Designing an antibody Fv against a chelicerate cystatin domain

The target is a cystatin domain-containing protein from Chelicerata, and its site is a helix with neighbouring loops.

Target sequence: MPLCGGLSEEVKDADDTVREICEKVRAEVEAKLEKCFPEFTPVKYRTQLVNGINYFVKVHVGDNQHIHVRAHKAFQGEITFSAVQEGKTLEDPLEHFQ

Starting Fv: VH: QVQLQESGPGLVKPSETLSLTCTVSGFSISLADWHWVRQAPGKGLEWLGVIYAGGSTRYNTPFTSRLTISVDTSKNQFSLKLSSVTAADTAVYYCARDDSGVMDHWGQGTLVTVSS VL: EIVLTQSPDFQSVTPKEKVTITCRASQSVNKYLHWYQQKPDQSPKLLIKHATTLVSGIPSRFSGSGSGTDFTLTINSLEAEDAATYYCQQQDRYPLTFGQGTKLEIK

Modelled complex:
Amino acid sequence: MPLCGGLSEEVKDADDTVREICEKVRAEVEAKLEKCFPEFTPVKYRTQLVNGINYFVKVHVGDNQHIHVRAHKAFQGEITFSAVQEGKTLEDPLEHFQ
Amino acid sequence: QVQLQESGPGLVKPSETLSLTCTVSGFSISLADWHWVRQAPGKGLEWLGVIYAGGSTRYNTPFTSRLTISVDTSKNQFSLKLSSVTAADTAVYYCARDDSGVMDHWGQGTLVTVSS
Amino acid sequence: EIVLTQSPDFQSVTPKEKVTITCRASQSVNKYLHWYQQKPDQSPKLLIKHATTLVSGIPSRFSGSGSGTDFTLTINSLEAEDAATYYCQQQDRYPLTFGQGTKLEIK
Repeated sequence: MPLCGGLSEEVKDADDTVREICEKVRAEVEAKLEKCFPEFTPVKYRTQLVNGINYFVKVHVGDNQHIHVRAHKAFQGEITFSAVQEGKTLEDPLEHFQ
Repeated sequence: QVQLQESGPGLVKPSETLSLTCTVSGFSISLADWHWVRQAPGKGLEWLGVIYAGGSTRYNTPFTSRLTISVDTSKNQFSLKLSSVTAADTAVYYCARDDSGVMDHWGQGTLVTVSS
Repeated sequence: EIVLTQSPDFQSVTPKEKVTITCRASQSVNKYLHWYQQKPDQSPKLLIKHATTLVSGIPSRFSGSGSGTDFTLTINSLEAEDAATYYCQQQDRYPLTFGQGTKLEIK
């Protein structure tokens, strides 16, 4: 039996929840991509109820360049980095990715 | 308007821990990332590490086992501790603010000499 | 680790001449290359950010060009106060690295 819901229909503007997520995962994202980003600012996000919450976050990384970051927040509050997609635009939709 | 000033002992004995503080005025430390850079006498600049606004850190490879960078938001300060120092750690130490992927403001530097 | 190689290491220059300093990166750093000026007994001072952007308050005789692996700092009419050591620095990927420096002296 799957324990996760679908990706939320609502796209939310960035708030303090995803600002915290970005602060926690930034170093791992930069290490994975082998990059120093001049900026790391969440713009929009969607959620997926799993055992905790998956966050799919559009992040502005400077010069109108964006990435999509997936992170998981456990119900107890632990945040872990899951996956990242480079080469996104502001207008690219947030979709599920592995 | 933003100003950074390094402080700490100018003389440290070999094998001990070098401890420095950077005091930031005119800007909230929680709104930027902060670097430590050093320069041995007559030599070039060497990046030591960064602390991000969110508190995570990244260190230059040779220093990962000896270097700790931390922040005290209540004092608007961030700090460097470098353990097990030798004469090779004698240098001027600079703190710097990161703004949009560039170190745009630097402290005046403080010389630390490692000697008996 | 990205190595930045500056040329020349040292140059003695007459005032009012044009000076060119180069910085070559061992791998592309895109535009994330910065230039600093350091006068004796002073901290580094940012001159140029992101390869080409002149920092507010820096005289317009300074300019930067290039992208990828080849970068140039130009001083278009050297003044006596420009005697200093100049460093390039990349911030495209960790660890952050500096060039070895170029020392300019006045003849």

Antibody residues are marked HC (heavy chain) or LC (light chain), and numbering is sequential along each chain. All structures and outcomes here are predictions from a structural model, plausible but untested by experiment.

On the target helix, HC D33 forms a salt bridge with R26, HC Y52 lies against R26 and A27 and hydrogen bonds to E30, and HC R58 rests on A31. LC Y94 spans target E30 and C36. In the target loops, LC K31 pairs with D63, while LC Y32 covers P38 and hydrogen bonds to D63. LC D92 makes a salt bridge with target K35 and a backbone hydrogen bond with target C36. This Fv begins as the current lead.

What does HC D33S + LC Q91E do? Predicted binding is greatly reduced, and the model finds no reliable pose. Serine cannot keep the salt bridge to target R26, and glutamate adds a charge where LC Q91 only grazes target C36. Either edit could be responsible.

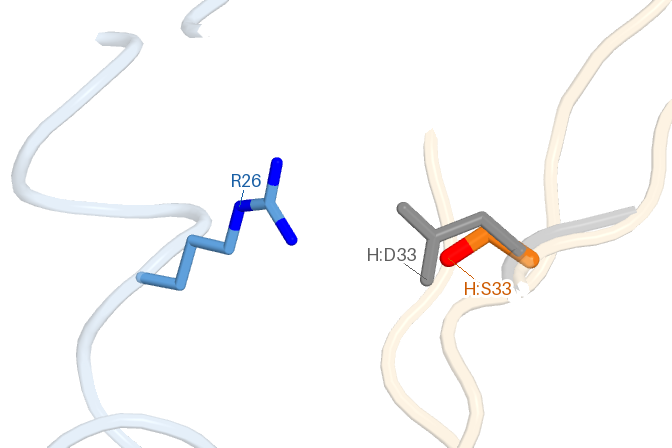
HC D33S near target R26, overlaid on the earlier pose, with the old side chain gray, the new one orange and the target blue. The close-ups each come from a single predicted structure, whose polar contacts are dashed; a bond that most other predictions lack is treated as absent in the text.

How does HC G54S + LC D92Q+R93K fare? The modelled interaction gets stronger, and this design becomes the current lead. LC Q92 gives up the salt bridge to target K35 but keeps the backbone bond to C36, suggesting that the bridge is dispensable. HC S54 lightly touches target K24 as well as E23, and LC K93 only skims the loop. HC Y52 gains packing against target E30, while LC Y32 loses its hydrogen bond to target D63. No single edit can be credited.

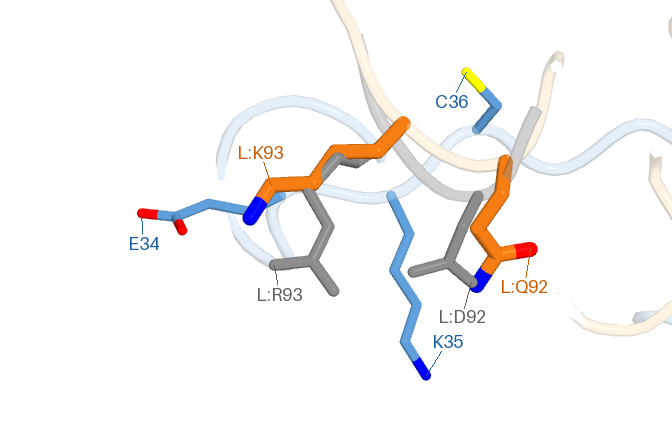
LC D92Q+R93K beside target E34, K35 and C36.

What follows from LC K31R+Y94M? Predicted binding is improved, and both edits are carried forward. LC R31 preserves the salt bridge to target D63. LC M94 stays against target C36, though the tyrosine's hydrogen bond to E30 is gone. Next door, LC K93 now packs against target E34 and forms a salt bridge with it. The flexible methionine may let the loop settle, but neither edit is tested alone.

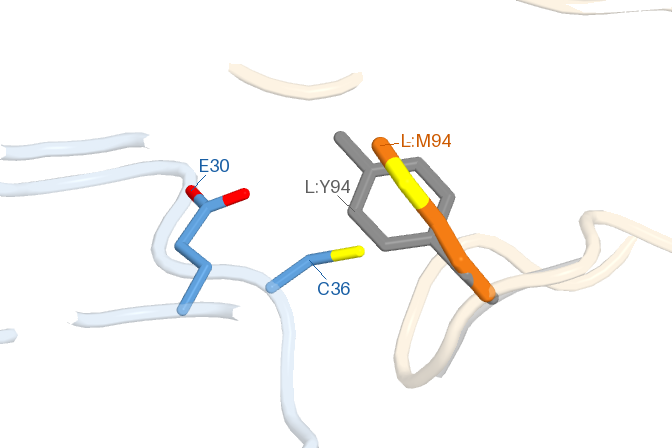
LC Y94M with target E30 and C36.

What about HC R58L + LC K93P? The modelled interaction gets much weaker, with no dependable placement of the Fv. The edits replace the arginine resting on target A31 and the lysine paired with target E34. Proline cannot make that salt bridge, and its rigid backbone may also disturb the adjacent bond to target C36.

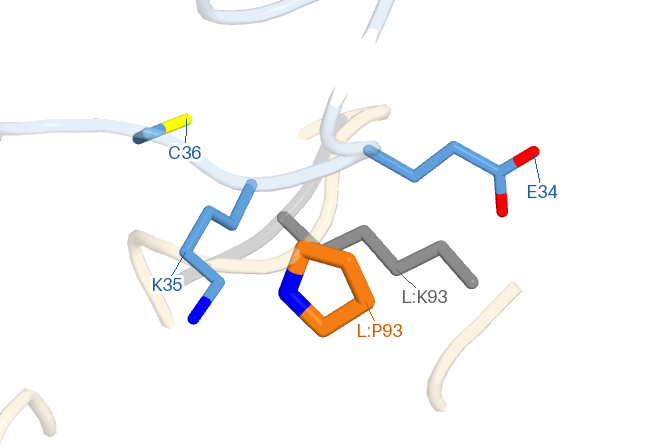
LC K93P overlaid on the earlier pose, near target E34, K35 and C36.

How does HC S100I + LC Y32W+K93W compare? Predicted binding is sharply reduced. LC W93 lies against target K35 and abandons E34, and HC A53 loses the packing it has in the current lead against target E23. HC I100, like the serine, only brushes target P38. LC W32 and LC R31 both gain contact with target E39, which apparently fails to compensate.

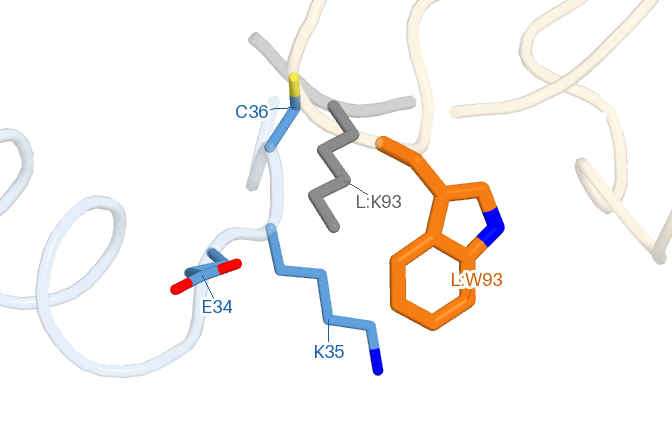
LC K93W beside target E34, K35 and C36.

What happens with HC S56G + LC Y32D+K93R? Predicted binding is much reduced, and no trustworthy pose emerges. HC S56 has only marginal contact with target A27, and LC R93 retains a positive charge. LC Y32D is a plausible cause, since it removes the ring covering target P38 and puts an acid near target D63, but its effect is not isolated.

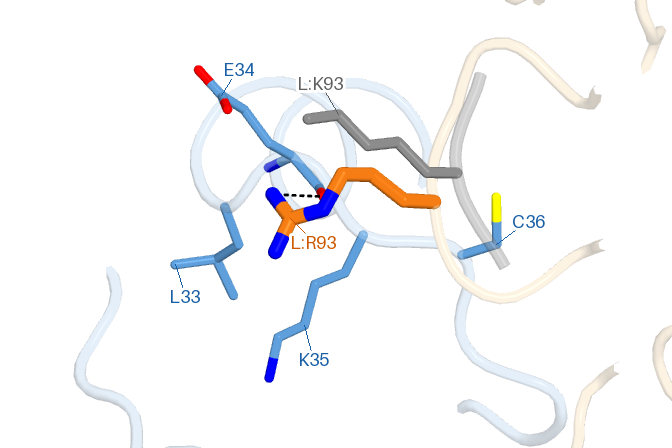
LC K93R with target L33, E34, K35 and C36.

Where does HC R58K+S100E leave the interface? The modelled interaction gets far weaker, and the pose is uncertain. Lysine may not reproduce the arginine's fit against target A31. Glutamate replaces a serine near target P38, where the acidic E39 could repel it.

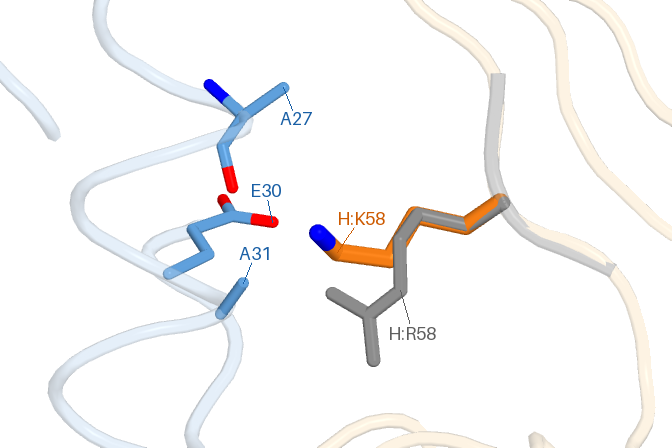
HC R58K overlaid on the earlier pose, with target A27, E30 and A31.

What does HC A53S do alone? Predicted binding is essentially unchanged, so the current lead keeps alanine. A hydrogen bond to target E23 replaces packing against the same residue, apparently an even trade.

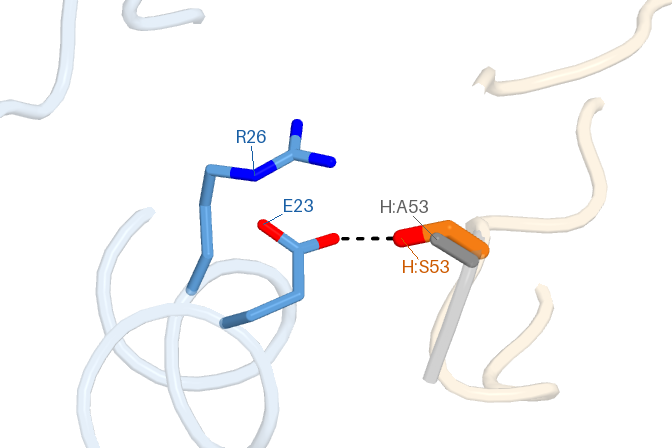
HC A53S near target E23 and R26.

And HC L31S alone? The modelled interaction gets much weaker. Neither side chain contacts the target consistently, so the effect seems indirect. HC A53 loses its packing against target E23, although LC R31 and LC Y32 gain contacts with target D63. Leucine may help shape the HC loops that face the helix.

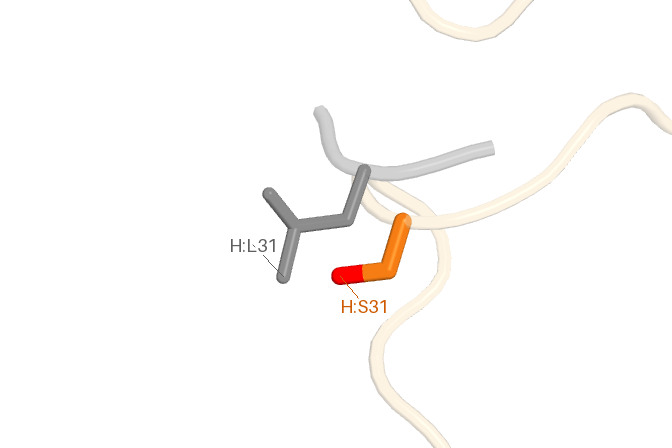
HC L31S, with no target residue near enough to draw.

How does LC R31K+Y32W turn out? Predicted binding is greatly reduced. LC K31 keeps the salt bridge to target D63, LC W32 still covers P38, and both now pack against D63. These local contacts do not explain the drop. However, HC A53 again loses target E23, so the larger ring might be shifting the Fv.

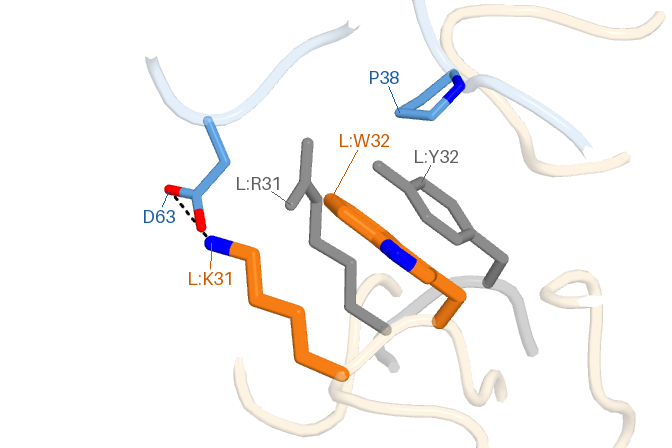
LC R31K+Y32W beside target P38 and D63.

What comes of HC L31R+S54G + LC K93R? The modelled interaction gets far weaker. Contacts at the edited positions say little: HC R31 has no consistent partner, HC G54 still grazes target E23 and K24, and LC R93 keeps the salt bridge to target E34. Elsewhere, HC R58 gains a salt bridge to target E30 and LC Y32 a hydrogen bond to target D63, while HC A53 loses target E23. Removing HC L31 may contribute, given the result with serine there.

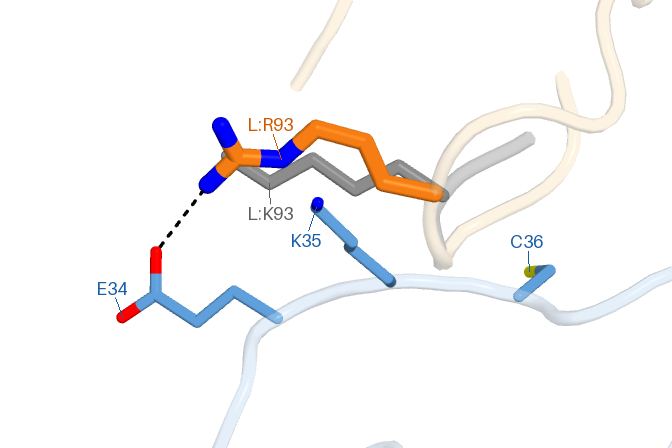
LC K93R near target E34, K35 and C36.

What is the effect of LC K93R+M94I? Predicted binding is heavily reduced, and the model cannot place the Fv with confidence. Isoleucine branches close to the backbone and may fit target C36 less well than methionine. Arginine can pair with target E34, but its bulkier tip could also carry a cost.

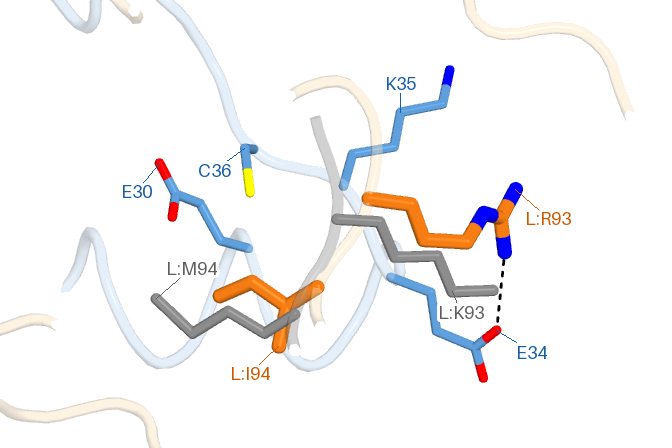
LC K93R+M94I with target E30, E34, K35 and C36.

How does the interface respond to LC Q91L? The modelled interaction gets much weaker. Leucine lightly touches target P38 as well as C36, but LC K93 loses both its packing and its salt bridge with target E34. Glutamine probably helps hold this LC loop in shape.

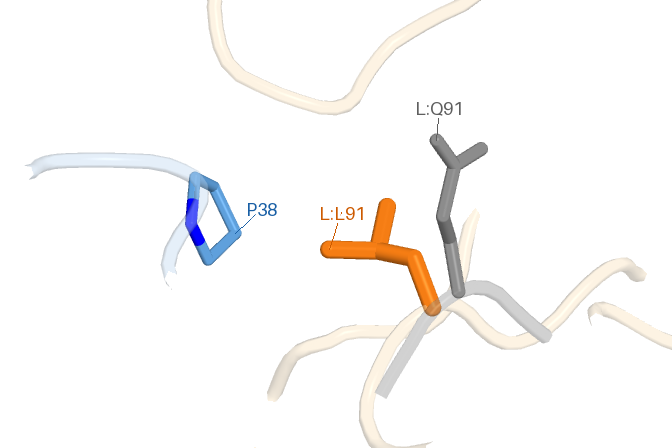
LC Q91L beside target P38.

What does HC S100K change? Predicted binding is improved, and this design becomes the current lead. Lysine, like serine, only brushes target P38, so direct contacts do not explain the gain. Longer-range attraction to acids such as target E39 is possible, and would be consistent with the poor designs carrying isoleucine or glutamate here, though both include other edits.

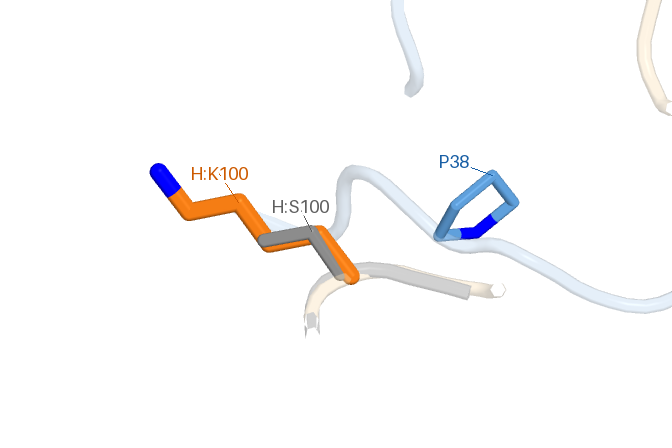
HC S100K beside target P38.

What results from HC S54G + LC N30D? Predicted binding is strongly reduced. In the current lead HC S54 rests against target K24, and glycine loses that contact. Packing of HC A53 against target E23 and HC Y52 against target E30 also disappears, despite new contacts from other residues to target E30, E39 and D63. LC D30, like the asparagine, has no lasting partner, though its charge may suit this acidic surface poorly.

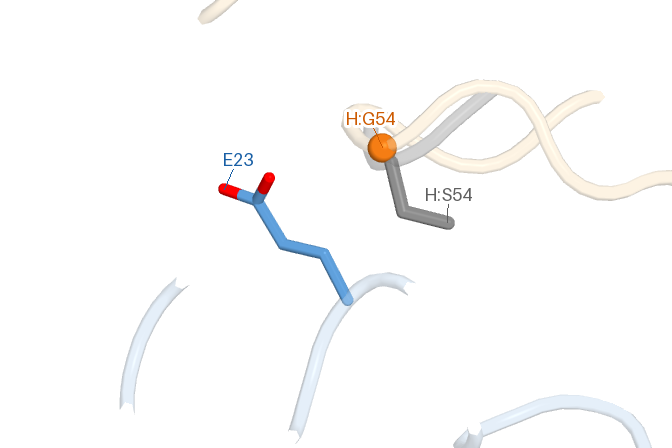
HC S54G near target E23, with the old binder overlaid on the new pose.

How does LC K93H fare? The modelled interaction gets far weaker. Histidine, shorter and mostly uncharged, merely grazes target E34 and C36, and HC A53 also loses target E23. This single edit supports the importance of the salt bridge to target E34.

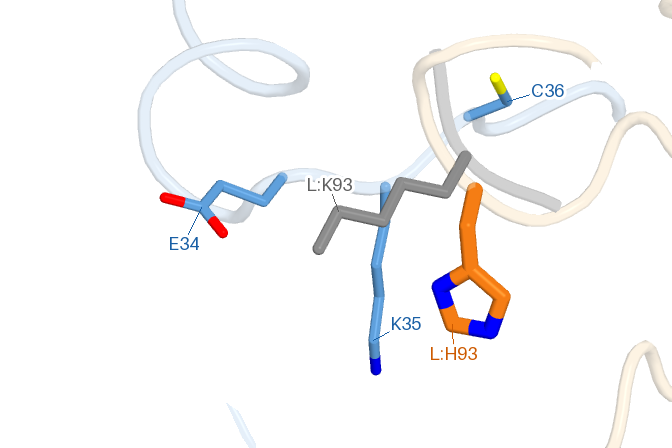
LC K93H with target E34, K35 and C36.

Which design is best overall? It carries HC G54S+S100K + LC K31R+D92Q+R93K+Y94M. Its predicted binding is greatly improved over the start, and its interface is modelled with confidence.

Final Fv: VH: QVQLQESGPGLVKPSETLSLTCTVSGFSISLADWHWVRQAPGKGLEWLGVIYASGSTRYNTPFTSRLTISVDTSKNQFSLKLSSVTAADTAVYYCARDDKGVMDHWGQGTLVTVSS VL: EIVLTQSPDFQSVTPKEKVTITCRASQSVNRYLHWYQQKPDQSPKLLIKHATTLVSGIPSRFSGSGSGTDFTLTINSLEAEDAATYYCQQQQKMPLTFGQGTKLEIK

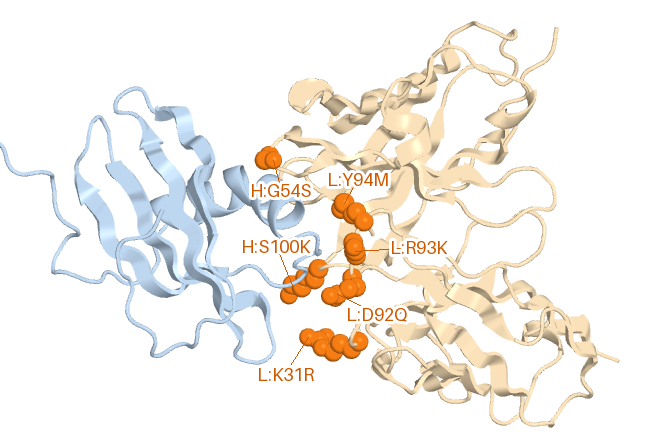
The whole final complex, with the target pale blue, the binder pale orange and side chains that differ from the start as orange spheres.

What does this target want from a binder? Along the target helix, the predictions favor acidic HC D33 opposite R26, aromatic HC Y52 across R26, A27 and E30, and HC R58 against A31. Small side chains complete that face: alanine or serine at HC 53 for target E23, and serine at HC 54 for target K24.

At the target loops, they favor positive LC R31 and LC K93 opposite D63 and E34, the LC Y32 ring over P38, and both the LC Q92 backbone and flexible LC M94 against C36. Lysine is also favored at HC 100. Several of these preferences rest on combined edits or on contacts alone.

The predictions argue most directly against histidine at LC 93 and against disturbing HC L31 or LC Q91, which matter despite little target contact. Less directly, they disfavor added acids and tryptophan at LC 32. Extra contacts around target E39 or D63 do not rescue designs that lose their packing against target E23.